# Side-chain replacements in an antibody Fv against a SUI1 domain-containing protein

The target is a SUI1 domain-containing protein from Planctomycetota: MAGLFDGTPLERPVTCSHCNEPVDACACPRDASGEVLLAKDQPVRIRVEKRKKGKHVTVISGIDPVASDLATILKKLKSACAAGGTISDGAIEIQGDHADRVQKELDGLGFRSRIVR

Starting Fv (heavy chain H: and light chain L:, each numbered sequentially): VH: EVQLQESGPSLVKPSQTLSLTCSVTGDSIISDYWSWIRKFPGNKLEYMGYIDGKGNTYYHPSLKSRISITRDTSKNQYYLQLNSVTTEDTATYYCARAGLKYWGQGTSVTVSS VL: DIVLTQSPATLSVTPGDSVSLSCRASQSVSFFLHWYQQKSHESPRLLIKYADSRLSGIPSRFSGSGSGTDFTLSINSVETEDFGMYFCQQSIESPLTFGGGTKLEIK

The two are predicted to dock like this:
């Protein structure tokens, strides 16, 4: 072990405190401030709204648009619910009453969500 | 525990460059993003920008022509340079970790002839 | 830039009073609105994240509510250590912006 310290400083890689990977390999999502914002820590709410002609829309709000890719999440939710959808004012809207299915899909993506009225 | 401490001059003349240092202890500056914020007389807060763990920067658009945020990872310090200051740059300057939970104590800077 | 407008600018109260501080955003910030306290000669202290999530160590008399463009910080039974400045801040987009502040002062 003599050469272990000879001419080489004792350095450990600096690691990310959230994922424990070396900081060069860290892919943690971050918000607009640069703070790590994991999916599980985002303030996600799911609400079913009644629209014109008695139609329902499932509204997903509280997903951070810098830390998370809303377009990718929308695509997955549309596929899972076999329904149309859009992004409006930073929220995802899925046509129909899909609150439980949406919560299940978001759980699978690592989000913690509440169904609210 | 992460601690931040600002240092630099308290008085700068108009047209000069304001240079401040943030010394960080308790964590490596490459492990996170680090910000500068200032508070004007009258209690108005302005977010100035950040430097990330790779050395990339973001600057407030109103400052982008005059501001530079740099770092020295061997000293675990990051720096603010603000060029061509006027009396309107008189403020208390804070360094802060991303998320803006951990702040330095602030350093008061007056720009005056 | 998202403008955050706080009202009132000053709130004069007696300890034991309950108060509400308003923050209104020029466009929706969803739930990405945070509240800070700053006492004289101190740095800002983060009280509440994401509109209503109180940080560990913050007294339960502080609570937040709202979403979108209208937000409220409530302080039930103000204590003498609560006097100071209160700021809201949005983190939904760059540049990060702060409200103009509400000064809570003793009547």
């Amino acid at each position: 072990m003599a050469g272990l310290f000879d001419g080489t400083p004792l350095e450990r890689p600096v690691t990310c405190s959230h994922c424990n990977e070396p900081v060069d390999a860290c892919a943690c999502p971050r918000d607009a401030s640069g703070e790590v914002l994991l999916a599980k820590d985002q303030p996600v709410r799911i609400r079913v709204e009644k629209r014109k002609k008695g139609k329902h829309v499932t509204v997903i709000s509280g997903i951070d648009p810098v830390a998370s890719d809303l377009a990718t999440i929308l695509k997955k939710l549309k596929s899972a619910c076999a329904a149309g959808g859009t992004i409006s004012d930073g929220a995802i809207e899925i046509q129909g009453d899909h609150a439980d299915r949406v919560q299940k899909e978001l759980d699978g993506l690592g989000f913690r969500s509440r169904i609210v009225r | 525990e992460v601690q931040l401490q600002e240092s630099g001059p308290s008085l700068v003349k108009p047209s000069q460059t304001l240079s401040l240092t943030c010394s960080v202890t308790g964590d490596s500056i490459i492990s996170d993003y680090w910000s500068w914020i200032r508070k004007f007389p009258g209690n108005k807060l302005e977010y100035m920008g950040y430097i990330d763990g790779k050395g990339n920067t973001y600057y407030h658009p109103s400052l982008k022509s005059r501001i530079s945020i740099t770092r020295d990872t061997s000293k675990n310090q990051y720096y603010l340079q603000l060029n061509s200051v006027t009396t309107e740059d008189t403020a208390t300057y804070y360094c802060a970790r991303a998320g803006l939970k951990y702040w330095g104590q602030g350093t008061s800077v007056t720009v005056s002839s | 830039d998202i403008v955050l407008t706080q009202s009132p600018a000053t709130l004069s109260v007696t300890p034991g009073d309950s108060v509400s501080l308003s923050c209104r955003a020029s466009q929706s910030v969803s739930f990405f609105l945070h509240w800070y306290q700053q006492k004289s000669h101190e740095s800002p202290r983060l009280l509440i994240k994401y509109a209503d999530s109180r940080l560990s160590g913050i007294p339960s008399r502080f609570s937040g509510s709202g979403s979108g463009t209208d937000f409220t910080l409530s302080i039930n039974s103000v204590e003498t250590e609560d006097f100071g400045m209160y700021f809201c801040q949005q983190s939904i987009e760059s540049p990060l912006t702060f409200g103009g502040g509400t000064k809570l002062e003793i009547k």

Every structure and outcome described here is a computed prediction, not a measurement.

(1) H:Tyr33Gln, in CDR-H1, ranks lower than the starting design. The tyrosine lies against target Arg30 and Gly34. Glutamine keeps the Gly34 contact and adds a hydrogen bond to the backbone of target Ser33, but gives up Arg30. The new bond apparently does not make up for a broad ring resting on this target loop.

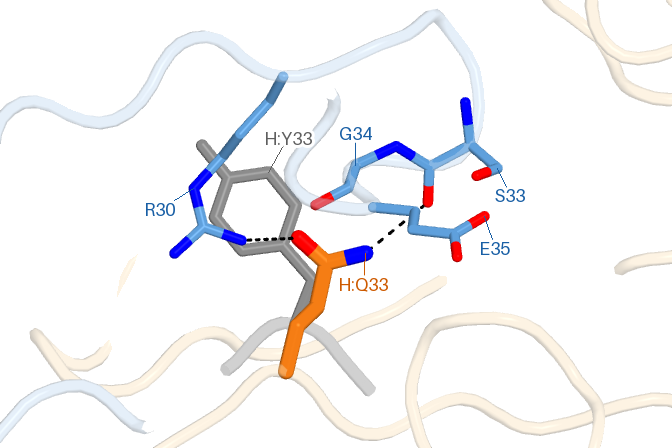
H:Tyr33Gln, with the old side chain in gray, the new one in orange, and target Arg30, Ser33, Gly34 and Glu35 in blue. Dashes in these pictures mark polar contacts in a single prediction; the text counts only contacts that most of the models share.

(2) With H:Tyr50Asp, in CDR-H2, predicted binding is much weaker than for the starting design. The tyrosine only grazes target Ala32 and Ser33, yet the aspartate design cannot be placed reliably on the target. The ring may help shape the binding surface in a way that a short, charged side chain cannot.

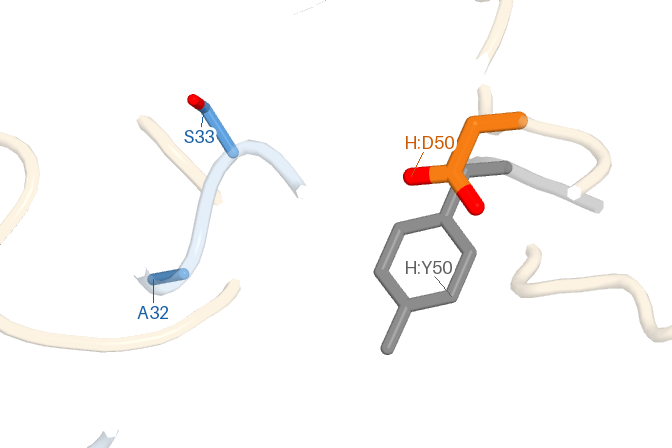
H:Tyr50Asp beside target Ala32 and Ser33.

(3) L:Ser91Asn, in CDR-L3, underperforms the starting design in silico by a wide margin. The serine makes glancing contact with target Asp31, Ala32 and Asp64, and with asparagine no dependable binding mode emerges. There may be too little room between these target loops for the larger amide.

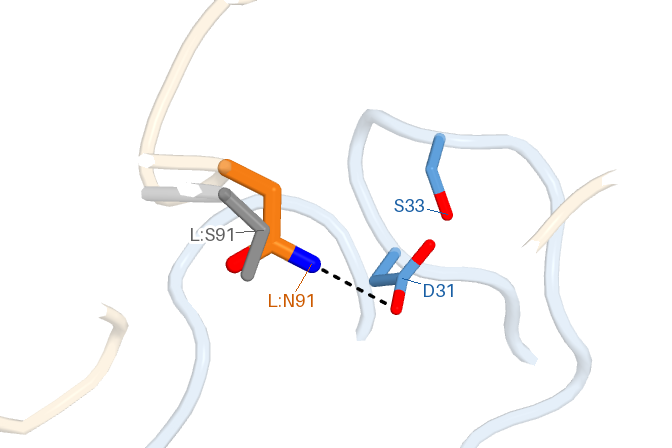
L:Ser91Asn with target Asp31 and Ser33.

(4) H:Asp32Ala, in CDR-H1, outperforms the starting design in silico and is carried forward as the best design so far. The aspartate forms a salt bridge with target Arg30, whereas alanine has no lasting contact. Elsewhere, H:Tyr50 settles against target Ser33, and L:Phe31 loses touch with target Gly62. These contacts do not readily explain the gain, although a salt bridge can return less than it costs to strip water from its charges.

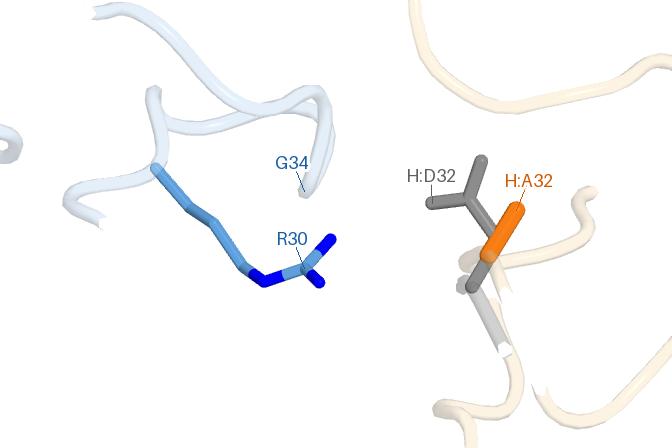
H:Asp32Ala near target Arg30 and Gly34.

(5) With L:Phe31Asp, in CDR-L1, predicted affinity falls far below that of the best design so far. The phenylalanine covers target Pro43, Arg45 and Ser61, while the aspartate design has no trustworthy placement. Despite the nearby arginine, a short carboxylate probably suits this patch poorly: it offers the proline little surface, and Arg45 already pairs with L:Asp52.

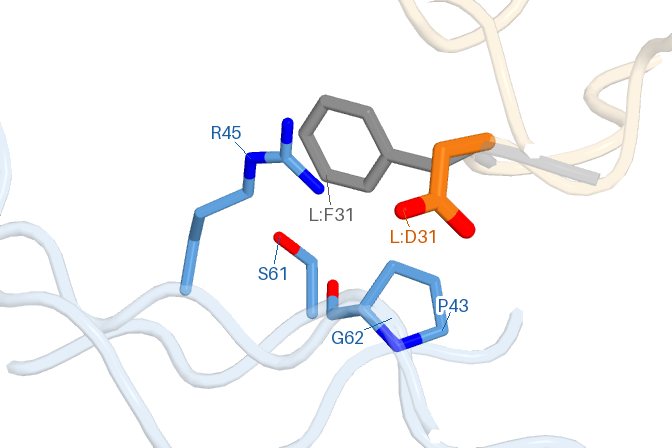
L:Phe31Asp laid onto the earlier design's pose, with target Pro43, Arg45, Ser61 and Gly62.

(6) L:Ser91Tyr ranks far lower than the best design so far. Where serine brushes target Ala32 and Asp64, tyrosine presses on target Ser33. H:Lys54 gains a hydrogen bond to the backbone of target Asp24, but L:Phe31 loses its contact with target Pro43. Together with the asparagine result, this suggests that added bulk here disturbs the fit around it.

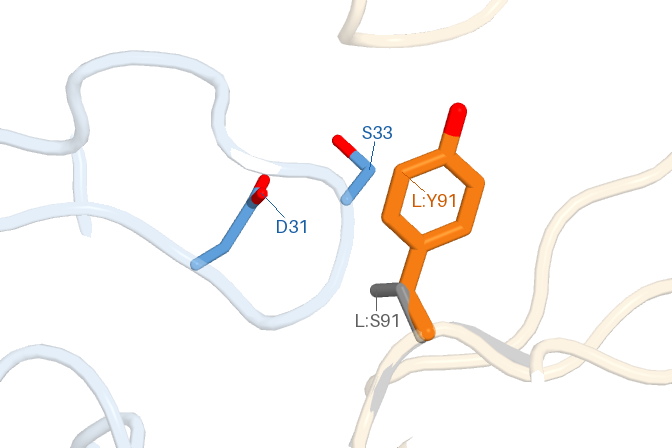
L:Ser91Tyr with target Asp31 and Ser33.

(7) H:Ala98Tyr, in CDR-H3, gives much weaker predicted binding than the best design so far. The alanine sits against target Gly34 and Glu35, and with tyrosine the arrangement of the complex becomes uncertain. Glycine lets the target backbone approach closely, so a space that suits a methyl group probably cannot take a ring.

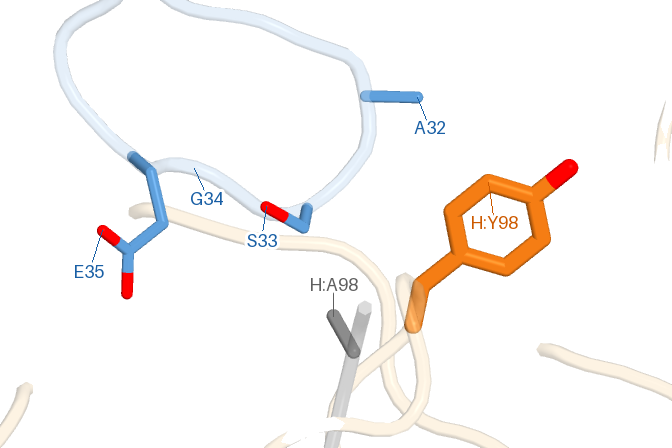
H:Ala98Tyr alongside target Ala32, Ser33, Gly34 and Glu35.

(8) L:Phe31Gln ranks about level with the best design so far, and phenylalanine is retained. Glutamine preserves the contacts with target Pro43 and Arg45 and touches target Gly62 in place of Ser61. An aromatic ring therefore seems dispensable here. Being neutral and longer than aspartate, glutamine can plausibly cover the patch without burying a charge.

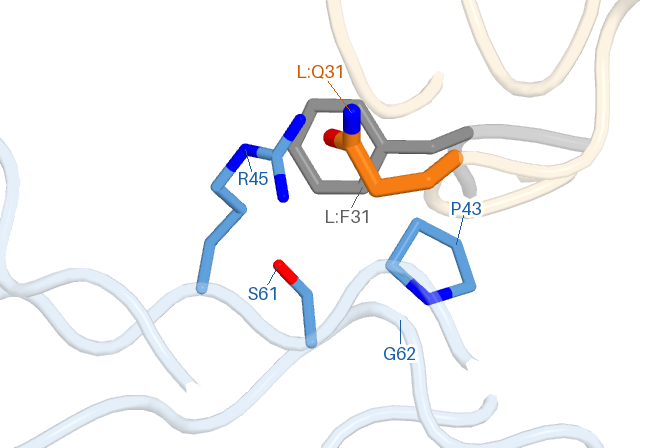
L:Phe31Gln with target Pro43, Arg45, Ser61 and Gly62.

(9) L:Phe32Leu, in CDR-L1, heavily underperforms the best design so far in silico. The phenylalanine spans target Pro43, Gly62, Ile63 and Asp64, whereas the leucine design finds no well-defined position on the target. Since leucine is also hydrophobic, the size and flat face of the ring are likely what matter.

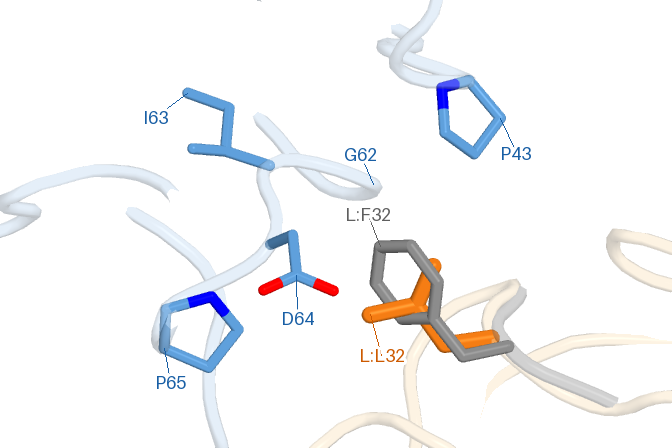
L:Phe32Leu with target Pro43 and the stretch from Gly62 to Pro65.

(10) With H:Tyr50Ser, predicted affinity falls steeply relative to the best design so far. In this background the tyrosine rests on target Ser33, while serine makes no persistent contact. Neutral serine and charged aspartate both fare poorly, which points to loss of the large ring as the shared cause.

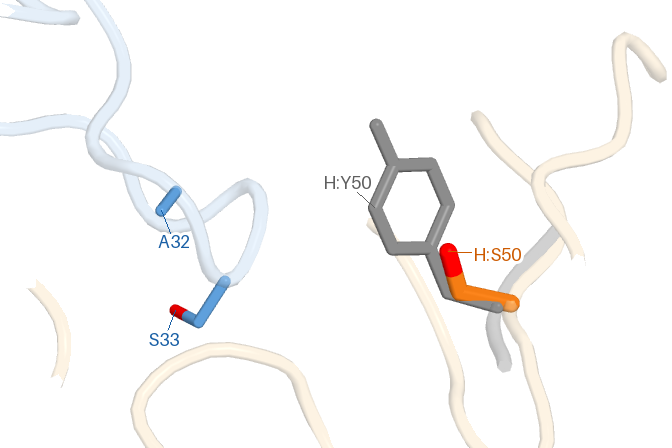
H:Tyr50Ser beside target Ala32 and Ser33.

(11) H:Gly99Lys, in CDR-H3, ranks much lower than the best design so far. The glycine backbone forms a hydrogen bond with target Ser33, and the lysine design yields no reliable complex. A long side chain may block this close approach or alter the loop conformation that presents the backbone.

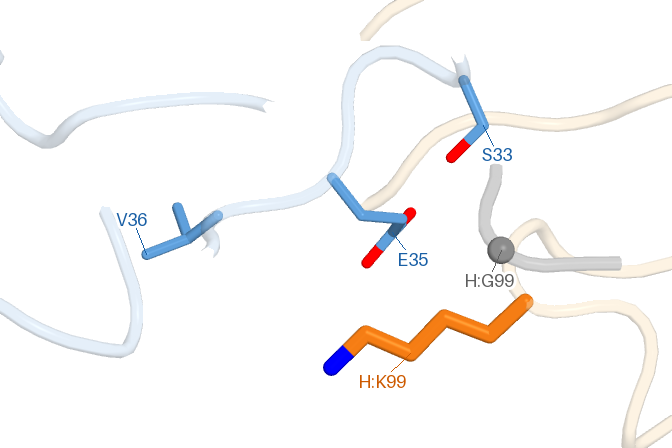
H:Gly99Lys near target Ser33, Glu35 and Val36.

(12) H:Tyr33Gln, now in the presence of H:Ala32, leaves predicted binding far weaker than in the best design so far. Glutamine again keeps target Gly34 and loses target Arg30, this time without the backbone hydrogen bond. Target Glu35 also switches its salt bridge from L:Lys49 to H:Arg97. The loss in both backgrounds supports a role for the ring's contact with Arg30.

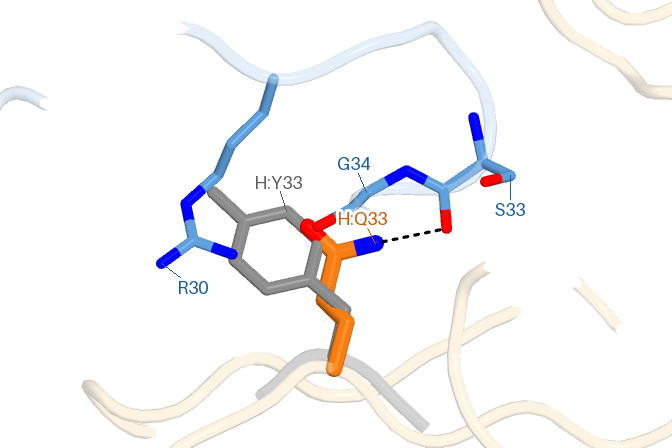
H:Tyr33Gln with target Arg30, Ser33 and Gly34.

(13) With L:Ser94Arg, in CDR-L3, predicted affinity rises above that of the best design so far, and the replacement is carried forward with H:Asp32Ala. Serine hardly reaches target Ala32, whereas the longer arginine lies against it. Its positive charge may also suit a loop that carries target Asp31, although no salt bridge is seen.

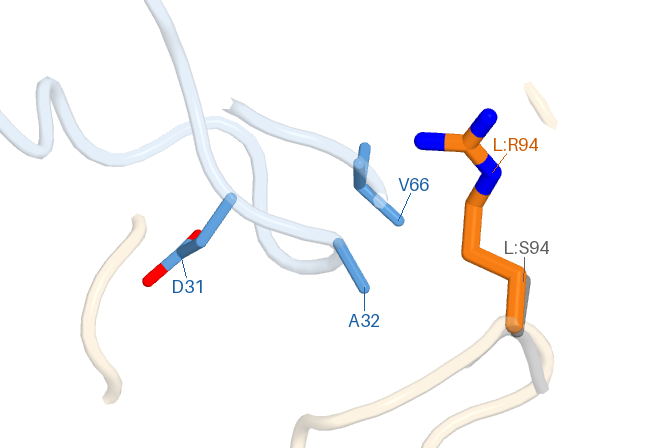
L:Ser94Arg with target Asp31, Ala32 and Val66.

(14) L:Arg94Glu ranks far lower than the best design so far. Glutamate only skims target Ala32, which the arginine contacts more fully. H:Tyr50 also parts from target Ser33, and the salt bridge between L:Lys49 and target Glu35 disappears. Repulsion from this acidic target loop could account for the wider loosening.

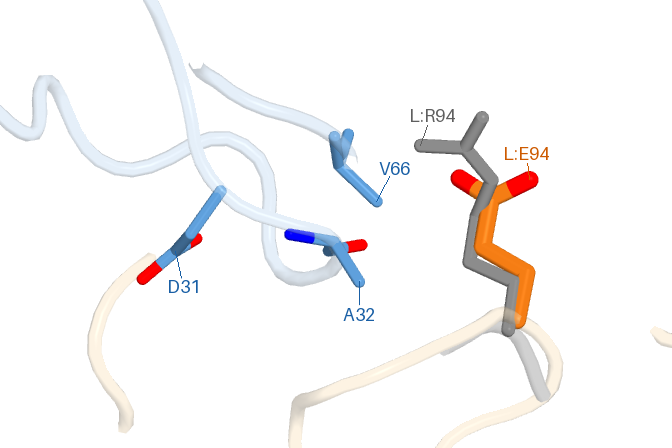
L:Arg94Glu near target Asp31, Ala32 and Val66.

(15) H:Tyr50Phe performs about as well in silico as the best design so far, and tyrosine stays. Either ring rests on target Ser33, and with phenylalanine H:Lys54 adds a hydrogen bond to the backbone of target Asp24. Set beside aspartate and serine, this suggests that the ring matters and its hydroxyl contributes little.

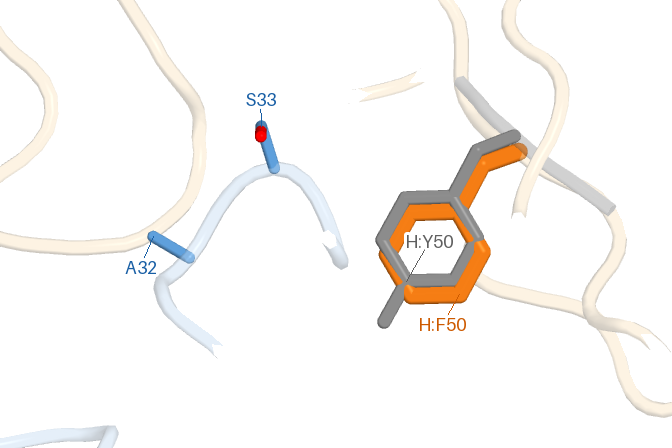
H:Tyr50Phe beside target Ala32 and Ser33.

(16) L:Arg94Lys leaves predicted binding essentially unchanged from the best design so far, and arginine is kept. Lysine lies against target Ala32 as arginine does. A long, positively charged side chain thus appears sufficient, which fits the poorer showing of both serine and glutamate.

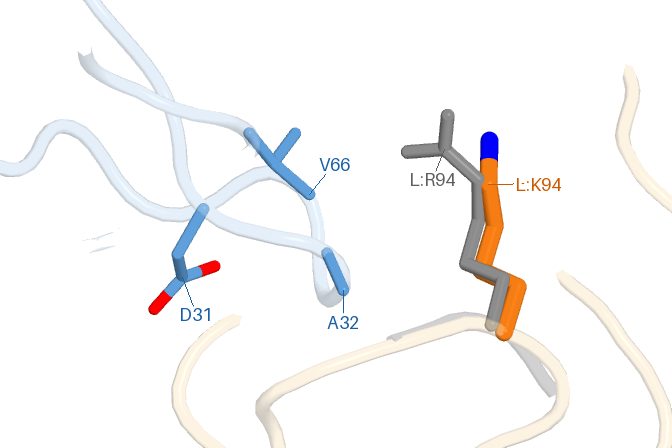
L:Arg94Lys with target Asp31, Ala32 and Val66.

The best design overall is design 13, which carries H:Asp32Ala and L:Ser94Arg. It ranks far higher than the starting design, and its interface is predicted with confidence.

Final sequence: VH: EVQLQESGPSLVKPSQTLSLTCSVTGDSIISAYWSWIRKFPGNKLEYMGYIDGKGNTYYHPSLKSRISITRDTSKNQYYLQLNSVTTEDTATYYCARAGLKYWGQGTSVTVSS VL: DIVLTQSPATLSVTPGDSVSLSCRASQSVSFFLHWYQQKSHESPRLLIKYADSRLSGIPSRFSGSGSGTDFTLSINSVETEDFGMYFCQQSIERPLTFGGGTKLEIK

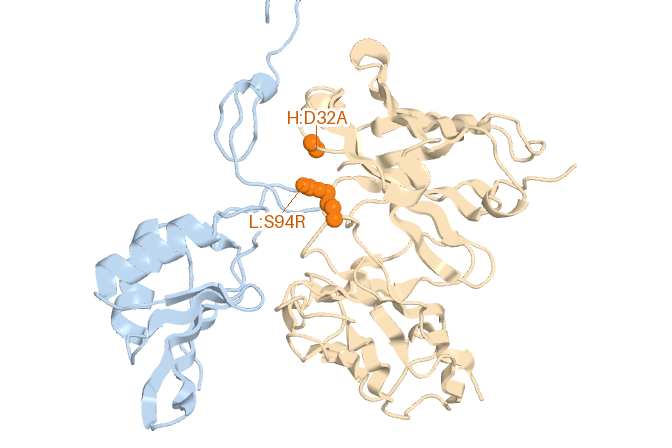
The whole final complex, with the target in pale blue, the binder in pale orange, and the side chains from H:Asp32Ala and L:Ser94Arg as orange spheres.

The predictions favor a binder that surrounds the target loop from Arg30 to Glu35 with both rings and small residues. Tyrosine is preferred to glutamine at H:33, over target Arg30 and Gly34, and either tyrosine or phenylalanine serves at H:50, against target Ser33. H:Ala98, H:Gly99 and L:Ser91 appear to need their small size. At L:94, arginine or lysine is favored next to target Ala32. At H:32, alanine is preferred to aspartate even though a salt bridge is lost.

On the adjoining target surface, formed by Pro43, Arg45 and Ser61 to Asp64, the predictions favor phenylalanine at L:32 and accept phenylalanine or glutamine at L:31. The modelled interface also includes salt bridges from L:Lys49 to target Glu35 and from L:Asp52 to target Arg45, along with nonpolar contacts from H:Ile30 to target Val14 and Val23 and from L:Ile92 to target Pro65, although no replacement tests these.

The predictions disfavor smaller, non-aromatic side chains at H:33, H:50 and L:32, added bulk at H:98, H:99 and L:91, and acidic residues at H:32, H:50, L:31 and L:94.